# Stepwise Redesign of an Antibody Fv against a DUF732 Domain-Containing Protein

The target was a DUF732 domain-containing protein from Mycolicibacterium anyangense, and the sequence below may be only one domain of it. The binder was an antibody Fv, a heavy variable domain (H:) paired with a light variable domain (L:). Structures and outcomes alike came from computational prediction; no assay was run.

Target sequence: MAVGLMLGFRAAPAEAVEAWECDIMMPAADRIETALNMVSPNGTPFYVAGQLRNALSPLYGLTAPTSVDLRIRSVLVAADIDNSDPYRPASPEQLATDLATARQDLAAVRADCAP

Starting binder: VH: QVQLVQSGAEVKKPGSSVKVSCKASGGTFSKYPIGWVRQAPGQGLEWVGSVLPSLGATNYARKFQGRVTITADKSSNIAYMELTSLRFEDTAVYYCARGIRNFEDPELSFLLLGMGVWGQGTTVTVSS VL: QSALTQPPSASGSPGQSVTISCTGTYNNKGRSTLFSWYQQHAGKVPKLMIFEDSNRPSGVPDRFSGSKSGNTASLTVSGLQAEDEADYYCSSGDFSLNAYVFGGGTKLTVL

In silico complex, binder last:
């Protein structure tokens, strides 16, 4: 007796990202990962923030939840690097937290687009 | 310590227009988004729209699209909200508020908005 | 536009903790971004208590904390004091609608 619900669930997550979306998302994720690997909570060069922001531009207009999550966290990481203000002082701890979350969001994008 | 001071109360007839000003003093204005929020009597907060003064970019709630114009004058540190074709249901206190961040992304600066400094409010009453 | 759903009221006794929820949208048609929380005493202007889901502005006591799990944000007020009695609003952007929205508000009563 097959469990038809399990087979239906396995066969098609109805929200699978389209192949054309992955053609955009995967190169952007690679560039984002490169920039994130340059981030150090104890001293990140300010140009890394700009590189990270530039890597995000292909994701503009995509609404897949994992791509939106990655874009939001990457913007927070970039702001943690070079945009300090009295409401949110830069701290190594906040940068480390946002970096870890951004890496989780990268993994989610790659999982959505896995063959 | 930045402060936002708004123009005074207005009484308007239906079909007319109102322009509310919001002047910043004691701090930086131009790099932060400025949001406009209204509150009708006994009701909750409602976002009207926002402006990023450094770029002149705007974002309006769909409900107000076509009736609202939000502008900013960087040199004077004044933002304005003009609402036209006034109706009785536009009677509210109108607040301006300054955001806490500019993410160097106009879309996300509006969508990640946290409004840290608020004006005192401007009462607009629409009556015949 | 996406709705942010808050309970209309909450209550607790002095010294207790209370949590106010705010449920947004997480799907292909709408997407809440980062949550903020505002306190408003009767007749007063709103005050930012939490931004970017969990950050406190300078001057906000650490007994106010924010969190998010999935599409639900929570404001927790610990060590309740009489002055915490106020209306509380959550807010968030909606990425797919390109709009900013407020929840309907929660009246917090300190018993």
């Amino acid at each position: 007796m097959a469990v038809g619900l399990m087979l239906g669930f396995r066969a098609a997550p109805a929200e699978a990202v389209e192949a054309w979306e992955c053609d955009i998302m995967m190169p952007a994720a690679d560039r984002i990962e490169t920039a994130l690997n340059m981030v150090s909570p104890n001293g990140t060069p300010f140009y890394v923030a700009g590189q990270l922001r530039n890597a995000l531009s292909p994701l503009y207009g995509l609404t897949a939840p994992t791509s939106v999550d990655l874009r939001i966290r990457s913007v927070l990481v970039a702001a943690d690097i070079d945009n300090s203000d009295p409401y949110r002082p830069a701290s190594p701890e906040q940068l480390a937290t946002d970096l870890a979350t951004a890496r989780q969001d990268l993994a989610a994008v790659r999982a959505d687009c896995a063959p | 310590q930045v402060q936002l001071v708004q123009s005074g109360a207005e009484v308007k007839k239906p079909g007319s227009s109102v322009k509310v000003s919001c002047k910043a003093s004691g701090g930086t204005f131009s790099k932060y988004p400025i949001g406009w929020v209204r509150q009708a009597p006994g009701q909750g907060l409602e976002w009207v729209g926002s402006v990023l003064p450094s770029l002149g970019a705007t974002n309006y709630a769909r409900k107000f699209q076509g009736r609202v114009t939000i502008t900013a004058d960087k040199s004077s540190n004044i933002a304005y909200m003009e609402l036209t074709s006034l109706r009785f249901e536009d009677t509210a206190v109108y607040y301006c508020a300054r955001g806490i961040r500019n993410f160097e992304d106009p879309e996300l600066s509006f969508l990640l908005l946290g409004m840290g400094v608020w004006g005192q409010g401007t009462t607009v009453t629409v009556s015949s | 536009q996406s709705a942010l759903t808050q309970p209309p009221s909450a209550s607790g006794s002095p010294g207790q903790s209370v949590t106010i929820s705010c449920t947004g949208t997480y799907n292909n048609k709408g997407r809440s971004t980062l949550f903020s929380w505002y306190q408003q005493h009767a007749g007063k202007v709103p005050k930012l208590m939490i931004f970017e889901d969990s950050n406190r502005p300078s001057g906000v006591p650490d007994r106010f904390s924010g969190s998010k799990s999935g599409n639900t944000a929570s404001l927790t007020v610990s060590g309740l004091q009489a002055e915490d009695e106020a209306d509380y609003y959550c807010s968030s952007g909606d990425f797919s609608l390109n709009a900013y929205v407020f929840g309907g508000g929660t009246k917090l009563t300190v018993l």

Antibody residues were numbered sequentially along each chain, not by an antibody scheme.

## The site and the starting interface

The site combined helical residues, among them V68, D69, R71, I72, R73, V75, L76, A79 and D80, with loop residues such as T63 and the stretch from S84 to P89. It therefore offered a greasy strip (V68, I72, V75, L76, A79) flanked by bases (R71, R73, R88) and acids (D69, D80, D85).

In the starting model, the heavy chain's CDR-H3 supplied most of its contacts. H:F103 and H:L108 lay against the greasy strip, H:R101 paired with target D80, and H:D105 and H:E107 paired with target R71. On the light chain, L:R31 paired with target D69, L:L34 covered target I72 and L76, and L:F95 covered target V68 and R71. Each step below was compared with the baseline, the best design up to that point.

## Step 1: L:P57L with L:F95A

All told, the L:P57L/F95A variant was predicted to bind the target more weakly, and the baseline stayed as it was. In CDR-L2, L:P57 had only grazed target Y87, whereas leucine packed against it. In CDR-L3, L:F95 had covered target V68 and R71; alanine held no steady contact. The pose also shifted: H:R101 exchanged target D80 for D85, and H:F103 left V75 and L76. Alanine was probably too small to replace the phenylalanine's packing, though the paired change leaves the blame shared.

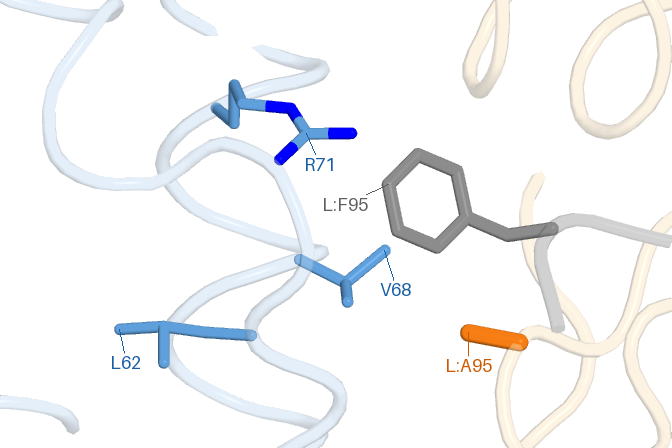
Close-up of L:F95A, with the old side chain in gray, the new one in orange and target residues L62, V68 and R71 in blue. Only one of the repeated predictions is pictured each time, with dashes for its possible hydrogen bonds; the text goes by what most predictions agree on, which may be fewer bonds.

## Step 2: H:R98T with L:E52R

H:R98T/L:E52R probably impaired binding, and by a large predicted margin, so it was not carried forward. H:R98, in CDR-H3, had made slight contact with target Y87, and L:E52, in CDR-L2, had made slight contact with target L76. The variant gave no trustworthy placement on the target, so its new contacts could not be read. Such minor contacts do not explain so large a loss.

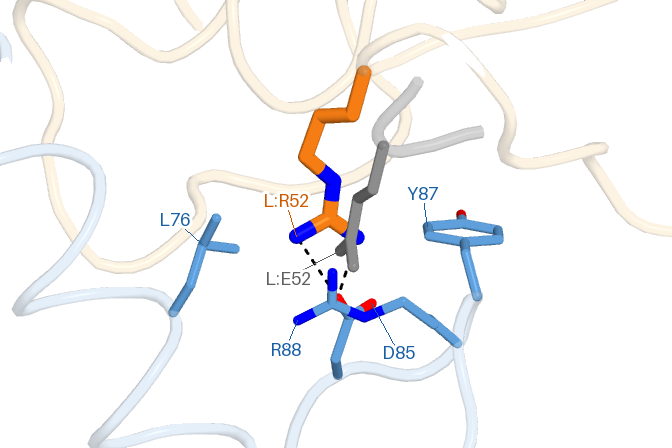
Close-up of L:E52R, with target residues L76, D85, Y87 and R88.

## Step 3: H:R101M with H:D105R

Carrying H:R101M/D105R, the complex was predicted to be far less stable than the baseline, which was retained. Both positions were in CDR-H3. H:R101 had formed a salt bridge with target D80, despite having the like-charged R88 nearby, and H:D105 had formed one with target R71. The model could not settle the variant on the site. A likely reason is charge: methionine cannot pair with an acid, and arginine at 105 would repel R71.

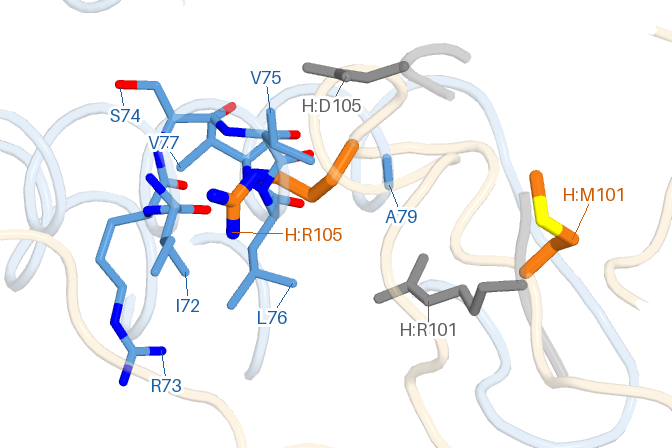
Close-up of H:R101M and H:D105R laid onto the earlier design's pose, with target residues including R73, V75, L76 and A79.

## Step 4: H:L108W with L:F95Y

The predicted interaction between the target and the H:L108W/L:F95Y variant suffered badly, and the baseline did not change. H:L108, in CDR-H3, had packed against target R71 and V75, and L:F95, in CDR-L3, against V68 and R71. No reliable pose emerged for the variant. Tryptophan's greater bulk may have been hard to fit at 108, but the tyrosine's added hydroxyl cannot be ruled out as the cause.

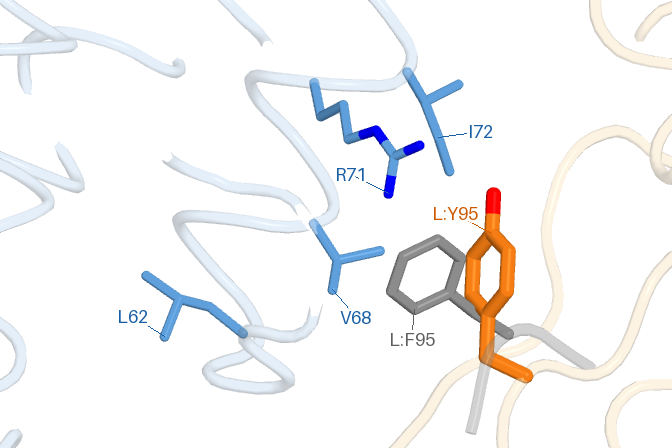
Close-up of L:F95Y laid onto the earlier design's pose, with target residues L62, V68, R71 and I72.

## Step 5: H:Y32F with L:P57R

Entry H:Y32F/L:P57R — predicted effect: unfavorable for binding; the baseline was kept. In CDR-H1, H:Y32 had only brushed target D85, while phenylalanine packed on Y87. In CDR-L2, L:P57 had lightly touched Y87, and arginine there found no steady partner. The heavy-chain contact looked better on paper, so the listed contacts do not account for the decline.

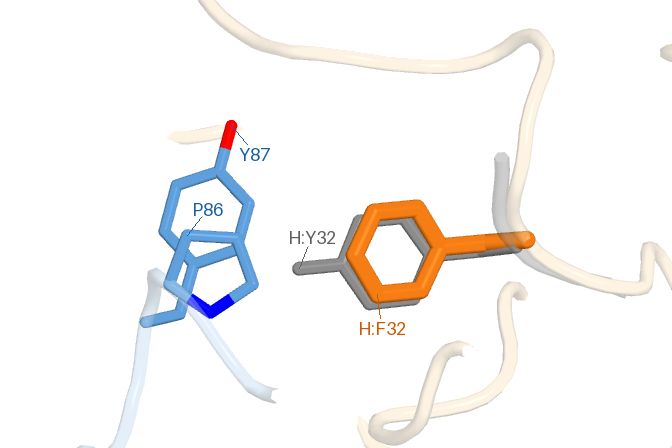
Close-up of H:Y32F with the old binder laid onto the new pose, and target residues P86 and Y87.

## Step 6: L:R31F with L:N55I

Should L:R31F/N55I have been adopted, the target was expected to be held much more weakly, so the baseline stood. L:R31, in CDR-L1, had packed on target V68 and formed a salt bridge with D69. L:N55, in CDR-L2, had lightly touched R88 and Q94. The variant could not be placed with confidence. Phenylalanine has no charge with which to answer D69, which probably contributed.

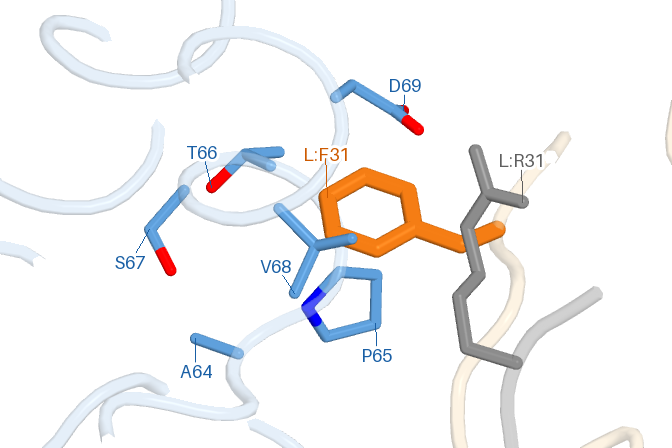
Close-up of L:R31F laid onto the earlier design's pose, with target residues including P65, V68 and D69.

## Step 7: L:N55R with L:F95L

All told, the L:N55R/F95L variant was predicted to bind the target about as well as the baseline, which was not replaced. In CDR-L2, the slight contacts of L:N55 with target R88 and Q94 became a broad set for arginine: a salt bridge with D80, packing on R88 and Q94, and a side-chain hydrogen bond to the backbone of P89. It also sat near the like-charged R88. In CDR-L3, leucine kept the V68 contact of L:F95 but lost R71. Elsewhere, H:E107 gained packing on Y60. These gains and costs may have roughly cancelled.

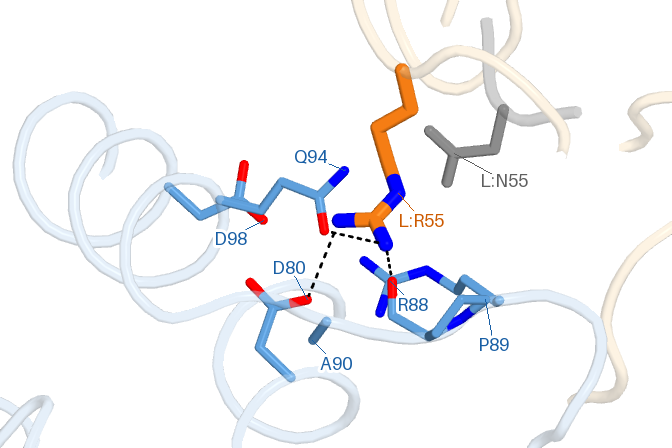
Close-up of L:N55R, with target residues including D80, R88, P89 and Q94.

## Step 8: L:F51Y

L:F51Y probably improved binding, according to the prediction, and it became the new baseline. This framework residue beside CDR-L2 had packed on target R88 as phenylalanine; as tyrosine, it touched R88 and Q94 only lightly. The benefit therefore did not come from heavier contact. Tyrosine keeps the aromatic ring and adds a polar hydroxyl, which may be better suited to these charged and polar neighbors.

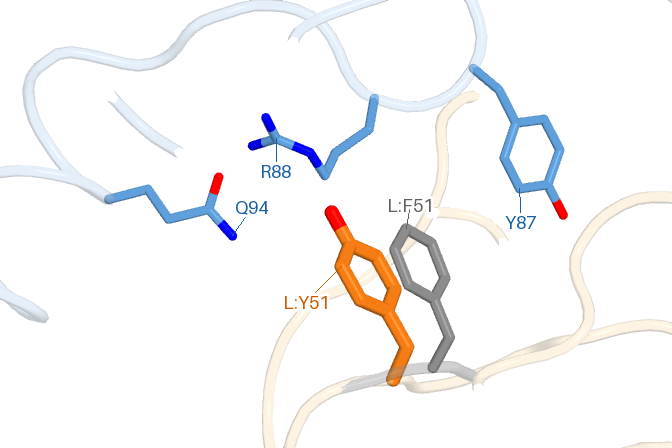
Close-up of L:F51Y, with target residues Y87, R88 and Q94.

## Step 9: L:K29P

Carrying L:K29P, the complex was predicted to be far less stable than the baseline, which remained L:F51Y. This CDR-L1 residue had no steady target contact before or after the change. Even so, the pose shifted, costing the backbone hydrogen bond from H:N102 to target N83 and the packing of H:F103 on A79. Proline restricts the backbone, so it may have disturbed the loop's shape rather than any direct contact.

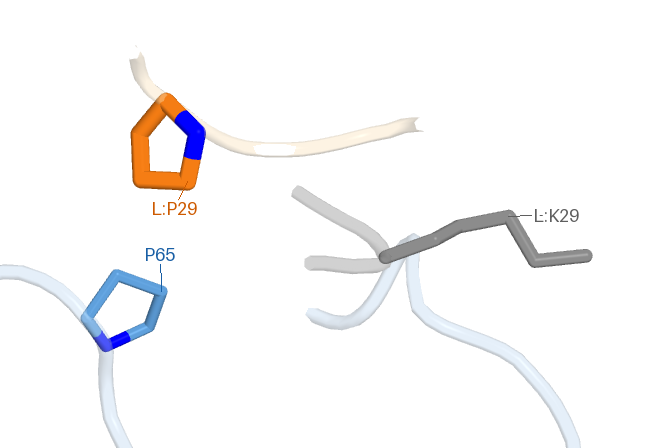
Close-up of L:K29P with the old binder laid onto the new pose, and target residue P65.

## Step 10: H:I100G with H:G114S

The predicted interaction between the target and the H:I100G/G114S variant benefited, and both changes entered the baseline. In CDR-H3, H:I100 had packed on target Y87 and R88; glycine instead made a backbone hydrogen bond to Y87. H:G114, previously without steady contact, became a serine whose backbone also hydrogen-bonded to Y87. H:R101 gained packing on D85, while H:N102 lost its backbone bond to N83. Removing the isoleucine's bulk may have let the loop's backbone come closer, but the two changes were not separated.

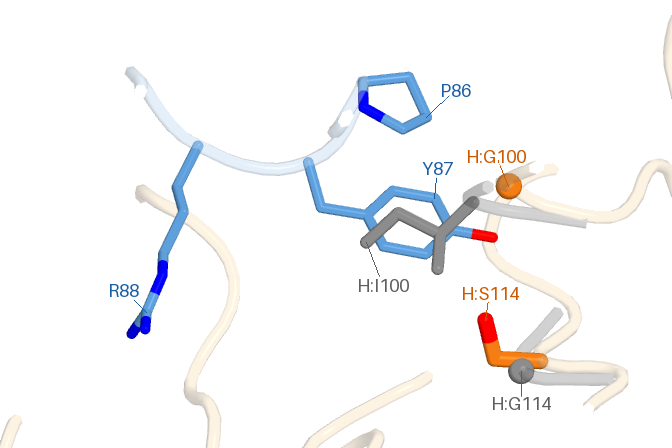
Close-up of H:I100G and H:G114S, with target residues P86, Y87 and R88.

## Step 11: L:N27Y with L:L34D

Entry L:N27Y/L34D — predicted effect: unfavorable for binding; the baseline was unchanged. Both positions were in CDR-L1. Residue 27 had no steady target contact as either asparagine or tyrosine. L:L34 had packed on target I72 and L76, whereas aspartate formed a salt bridge with R73. The new ion pair probably did not repay the loss of greasy packing.

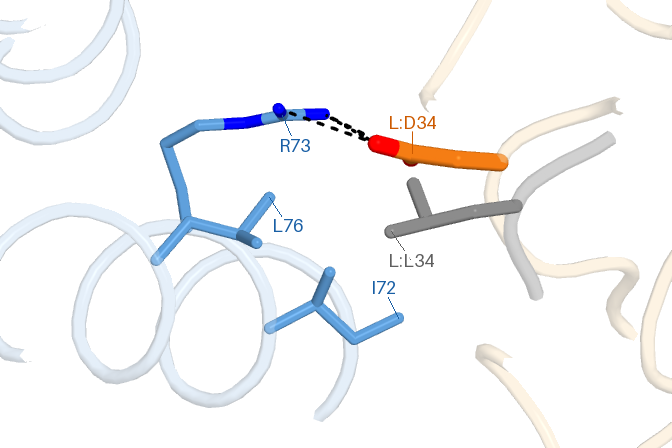
Close-up of L:L34D, with target residues I72, R73 and L76.

## Step 12: L:S32E with L:N98K

Should L:S32E/N98K be adopted, the target was expected to be held more tightly, and the pair was carried forward. In CDR-L1, L:S32 had lacked steady contact; glutamate formed a salt bridge with target R73 and a backbone hydrogen bond to D69, despite the like charge of D69. In CDR-L3, residue 98 made no steady contact before or after. L:R31 gained a side-chain hydrogen bond to the backbone of T63, and L:S58 packed on Y87. H:R101 lost its packing on D85, and H:L112 its packing on I72. The glutamate's pairing with R73 offers a plausible reason, though L:N98K was not tested alone.

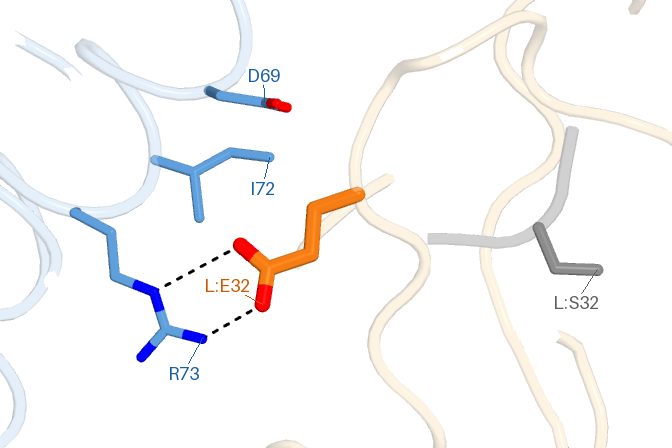
Close-up of L:S32E with the old binder laid onto the new pose, and target residues D69, I72 and R73.

## Step 13: H:N102E

All told, the H:N102E variant was predicted to bind the target no differently, and the baseline was retained. By this point H:N102, in CDR-H3, only grazed target R53 and S84, and glutamate made no steady contact. Nearby, H:E104 gained packing on Y60. With so little contact at stake, a neutral result was unsurprising.

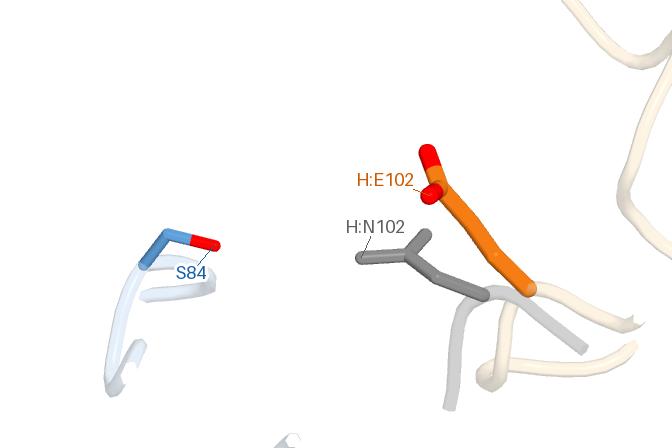
Close-up of H:N102E, with target residue S84.

## Step 14: H:L111F

H:L111F probably impaired binding, by the model's estimate, and was not carried forward. This CDR-H3 leucine had lightly touched target V68, and phenylalanine lost even that. The larger aromatic side chain may have fitted poorly, but so small a contact change explains the outcome only in part.

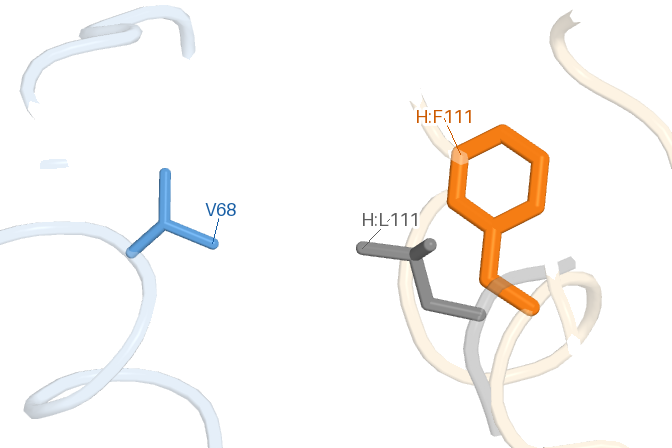
Close-up of H:L111F, with target residue V68.

## Step 15: H:G100D

Carrying H:G100D, the complex was predicted to be less stable than the baseline, which kept its glycine. That CDR-H3 glycine had grazed target D85 and R88; aspartate packed on R88 and formed a salt bridge with it. Other contacts disappeared: H:R101 left A79, H:S114 lost its backbone hydrogen bond to R88, and L:S58 lost its backbone-to-backbone bond with Y87. L:K68 also came close to the like-charged R73. One new ion pair probably did not compensate for these losses.

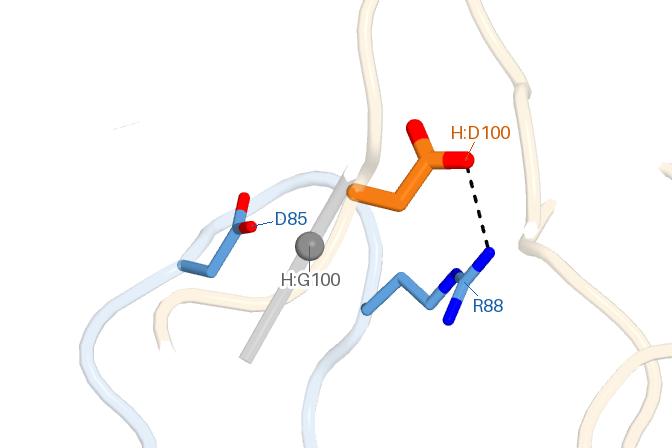
Close-up of H:G100D, with target residues D85 and R88.

## Step 16: H:E107Y with L:G30W

The predicted interaction between the target and the H:E107Y/L:G30W variant was essentially unaffected, so the baseline stood. In CDR-H3, H:E107 had formed a salt bridge with target R71, which tyrosine gave up without gaining a steady contact. In CDR-L1, L:G30 had only skimmed P65 and D69, while tryptophan packed on P65 and V68. The pose shifted: H:R101 moved from A79 to pair with D85, H:G100 gained a backbone bond to Y87, and H:L108 lost V75. H:S114 also lost its backbone bond to R88. New greasy packing may have offset the lost charge pairing.

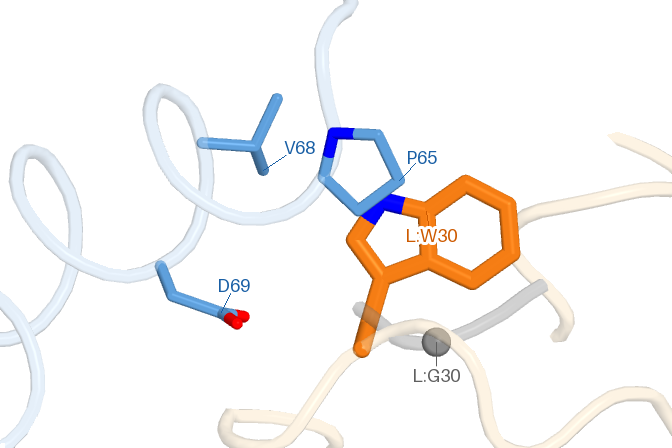
Close-up of L:G30W, with target residues P65, V68 and D69.

## Step 17: H:F103D with H:L108I

Entry H:F103D/L108I — predicted effect: neutral for binding; the baseline was not replaced. Both positions were in CDR-H3. Aspartate at 103 still packed on target V75, as phenylalanine had. Isoleucine at 108 kept R71 and I72 but lost V75. H:R101 gained a salt bridge with D85 but left A79, and H:S114 lost its hydrogen bonds to R88, while H:R98 and H:G100 gained backbone bonds to Y87. Isoleucine's similar size and greasiness may have helped preserve the packing at 108.

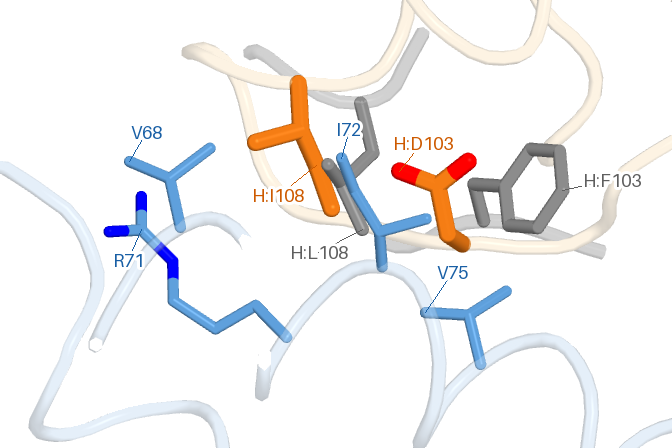
Close-up of H:L108I and H:F103D, with target residues V68, R71, I72 and V75.

## The final design

The best design was the baseline set at step 12. It carried L:F51Y, H:I100G, H:G114S, L:S32E and L:N98K, and was predicted to bind far better than the starting antibody.

Final binder: VH: QVQLVQSGAEVKKPGSSVKVSCKASGGTFSKYPIGWVRQAPGQGLEWVGSVLPSLGATNYARKFQGRVTITADKSSNIAYMELTSLRFEDTAVYYCARGGRNFEDPELSFLLLSMGVWGQGTTVTVSS VL: QSALTQPPSASGSPGQSVTISCTGTYNNKGRETLFSWYQQHAGKVPKLMIYEDSNRPSGVPDRFSGSKSGNTASLTVSGLQAEDEADYYCSSGDFSLKAYVFGGGTKLTVL

In its confidently modelled interface, H:R101 paired with target D80, H:D105 and H:E107 paired with R71, and L:E32 paired with R73. H:L108 packed on R71, I72 and V75, and L:F95 on T63 and V68. H:S114 hydrogen-bonded to R88, and L:S58 met Y87 backbone to backbone.

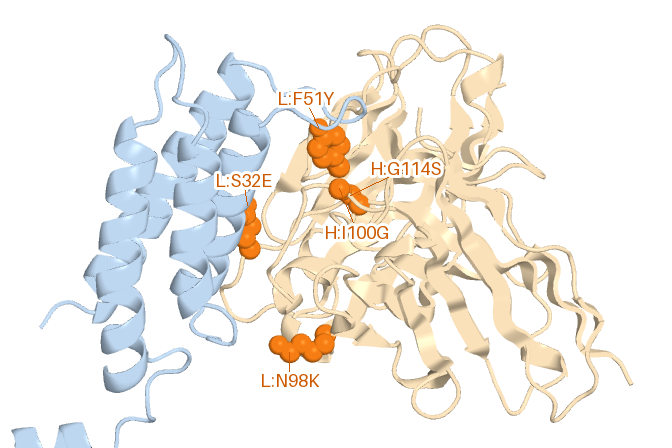
The whole final complex, with the target in pale blue, the binder in pale orange and the side chains that differ from the start as orange spheres.

## What this target wants from a binder

The predictions favored a binder that covers the greasy helical strip and answers the charges around it. For the strip, L:L34 and H:L108 suited medium-sized greasy side chains. Aspartate at L:34 and tryptophan at H:108 each appeared in a weaker pair, while isoleucine at H:108 appeared in a neutral one. L:F95 also seemed to need greasy bulk: leucine was tolerated in a pair, but the pairs with alanine and tyrosine fared worse. H:F103 looked less demanding, since aspartate there was part of a neutral pair.

For the charges, the predictions favored bases at H:R101 and L:R31, near the target's acids, and acids at H:D105 and L:E32, near R71 and R73. This evidence came from paired changes, so each position's share is uncertain. H:E107 also met R71, but its loss was tolerated when L:G30W accompanied it.

Near Y87 and R88, the predictions favored glycine at H:100 over aspartate, and over isoleucine when H:G114S came with it. Tyrosine at L:51 was favored on its own. Proline at L:29 and phenylalanine at H:111 are best avoided, even though neither original residue made more than slight contact. An added salt bridge was no guarantee of improvement: at H:100 it coincided with the loss of other contacts, and at L:34 it replaced greasy packing.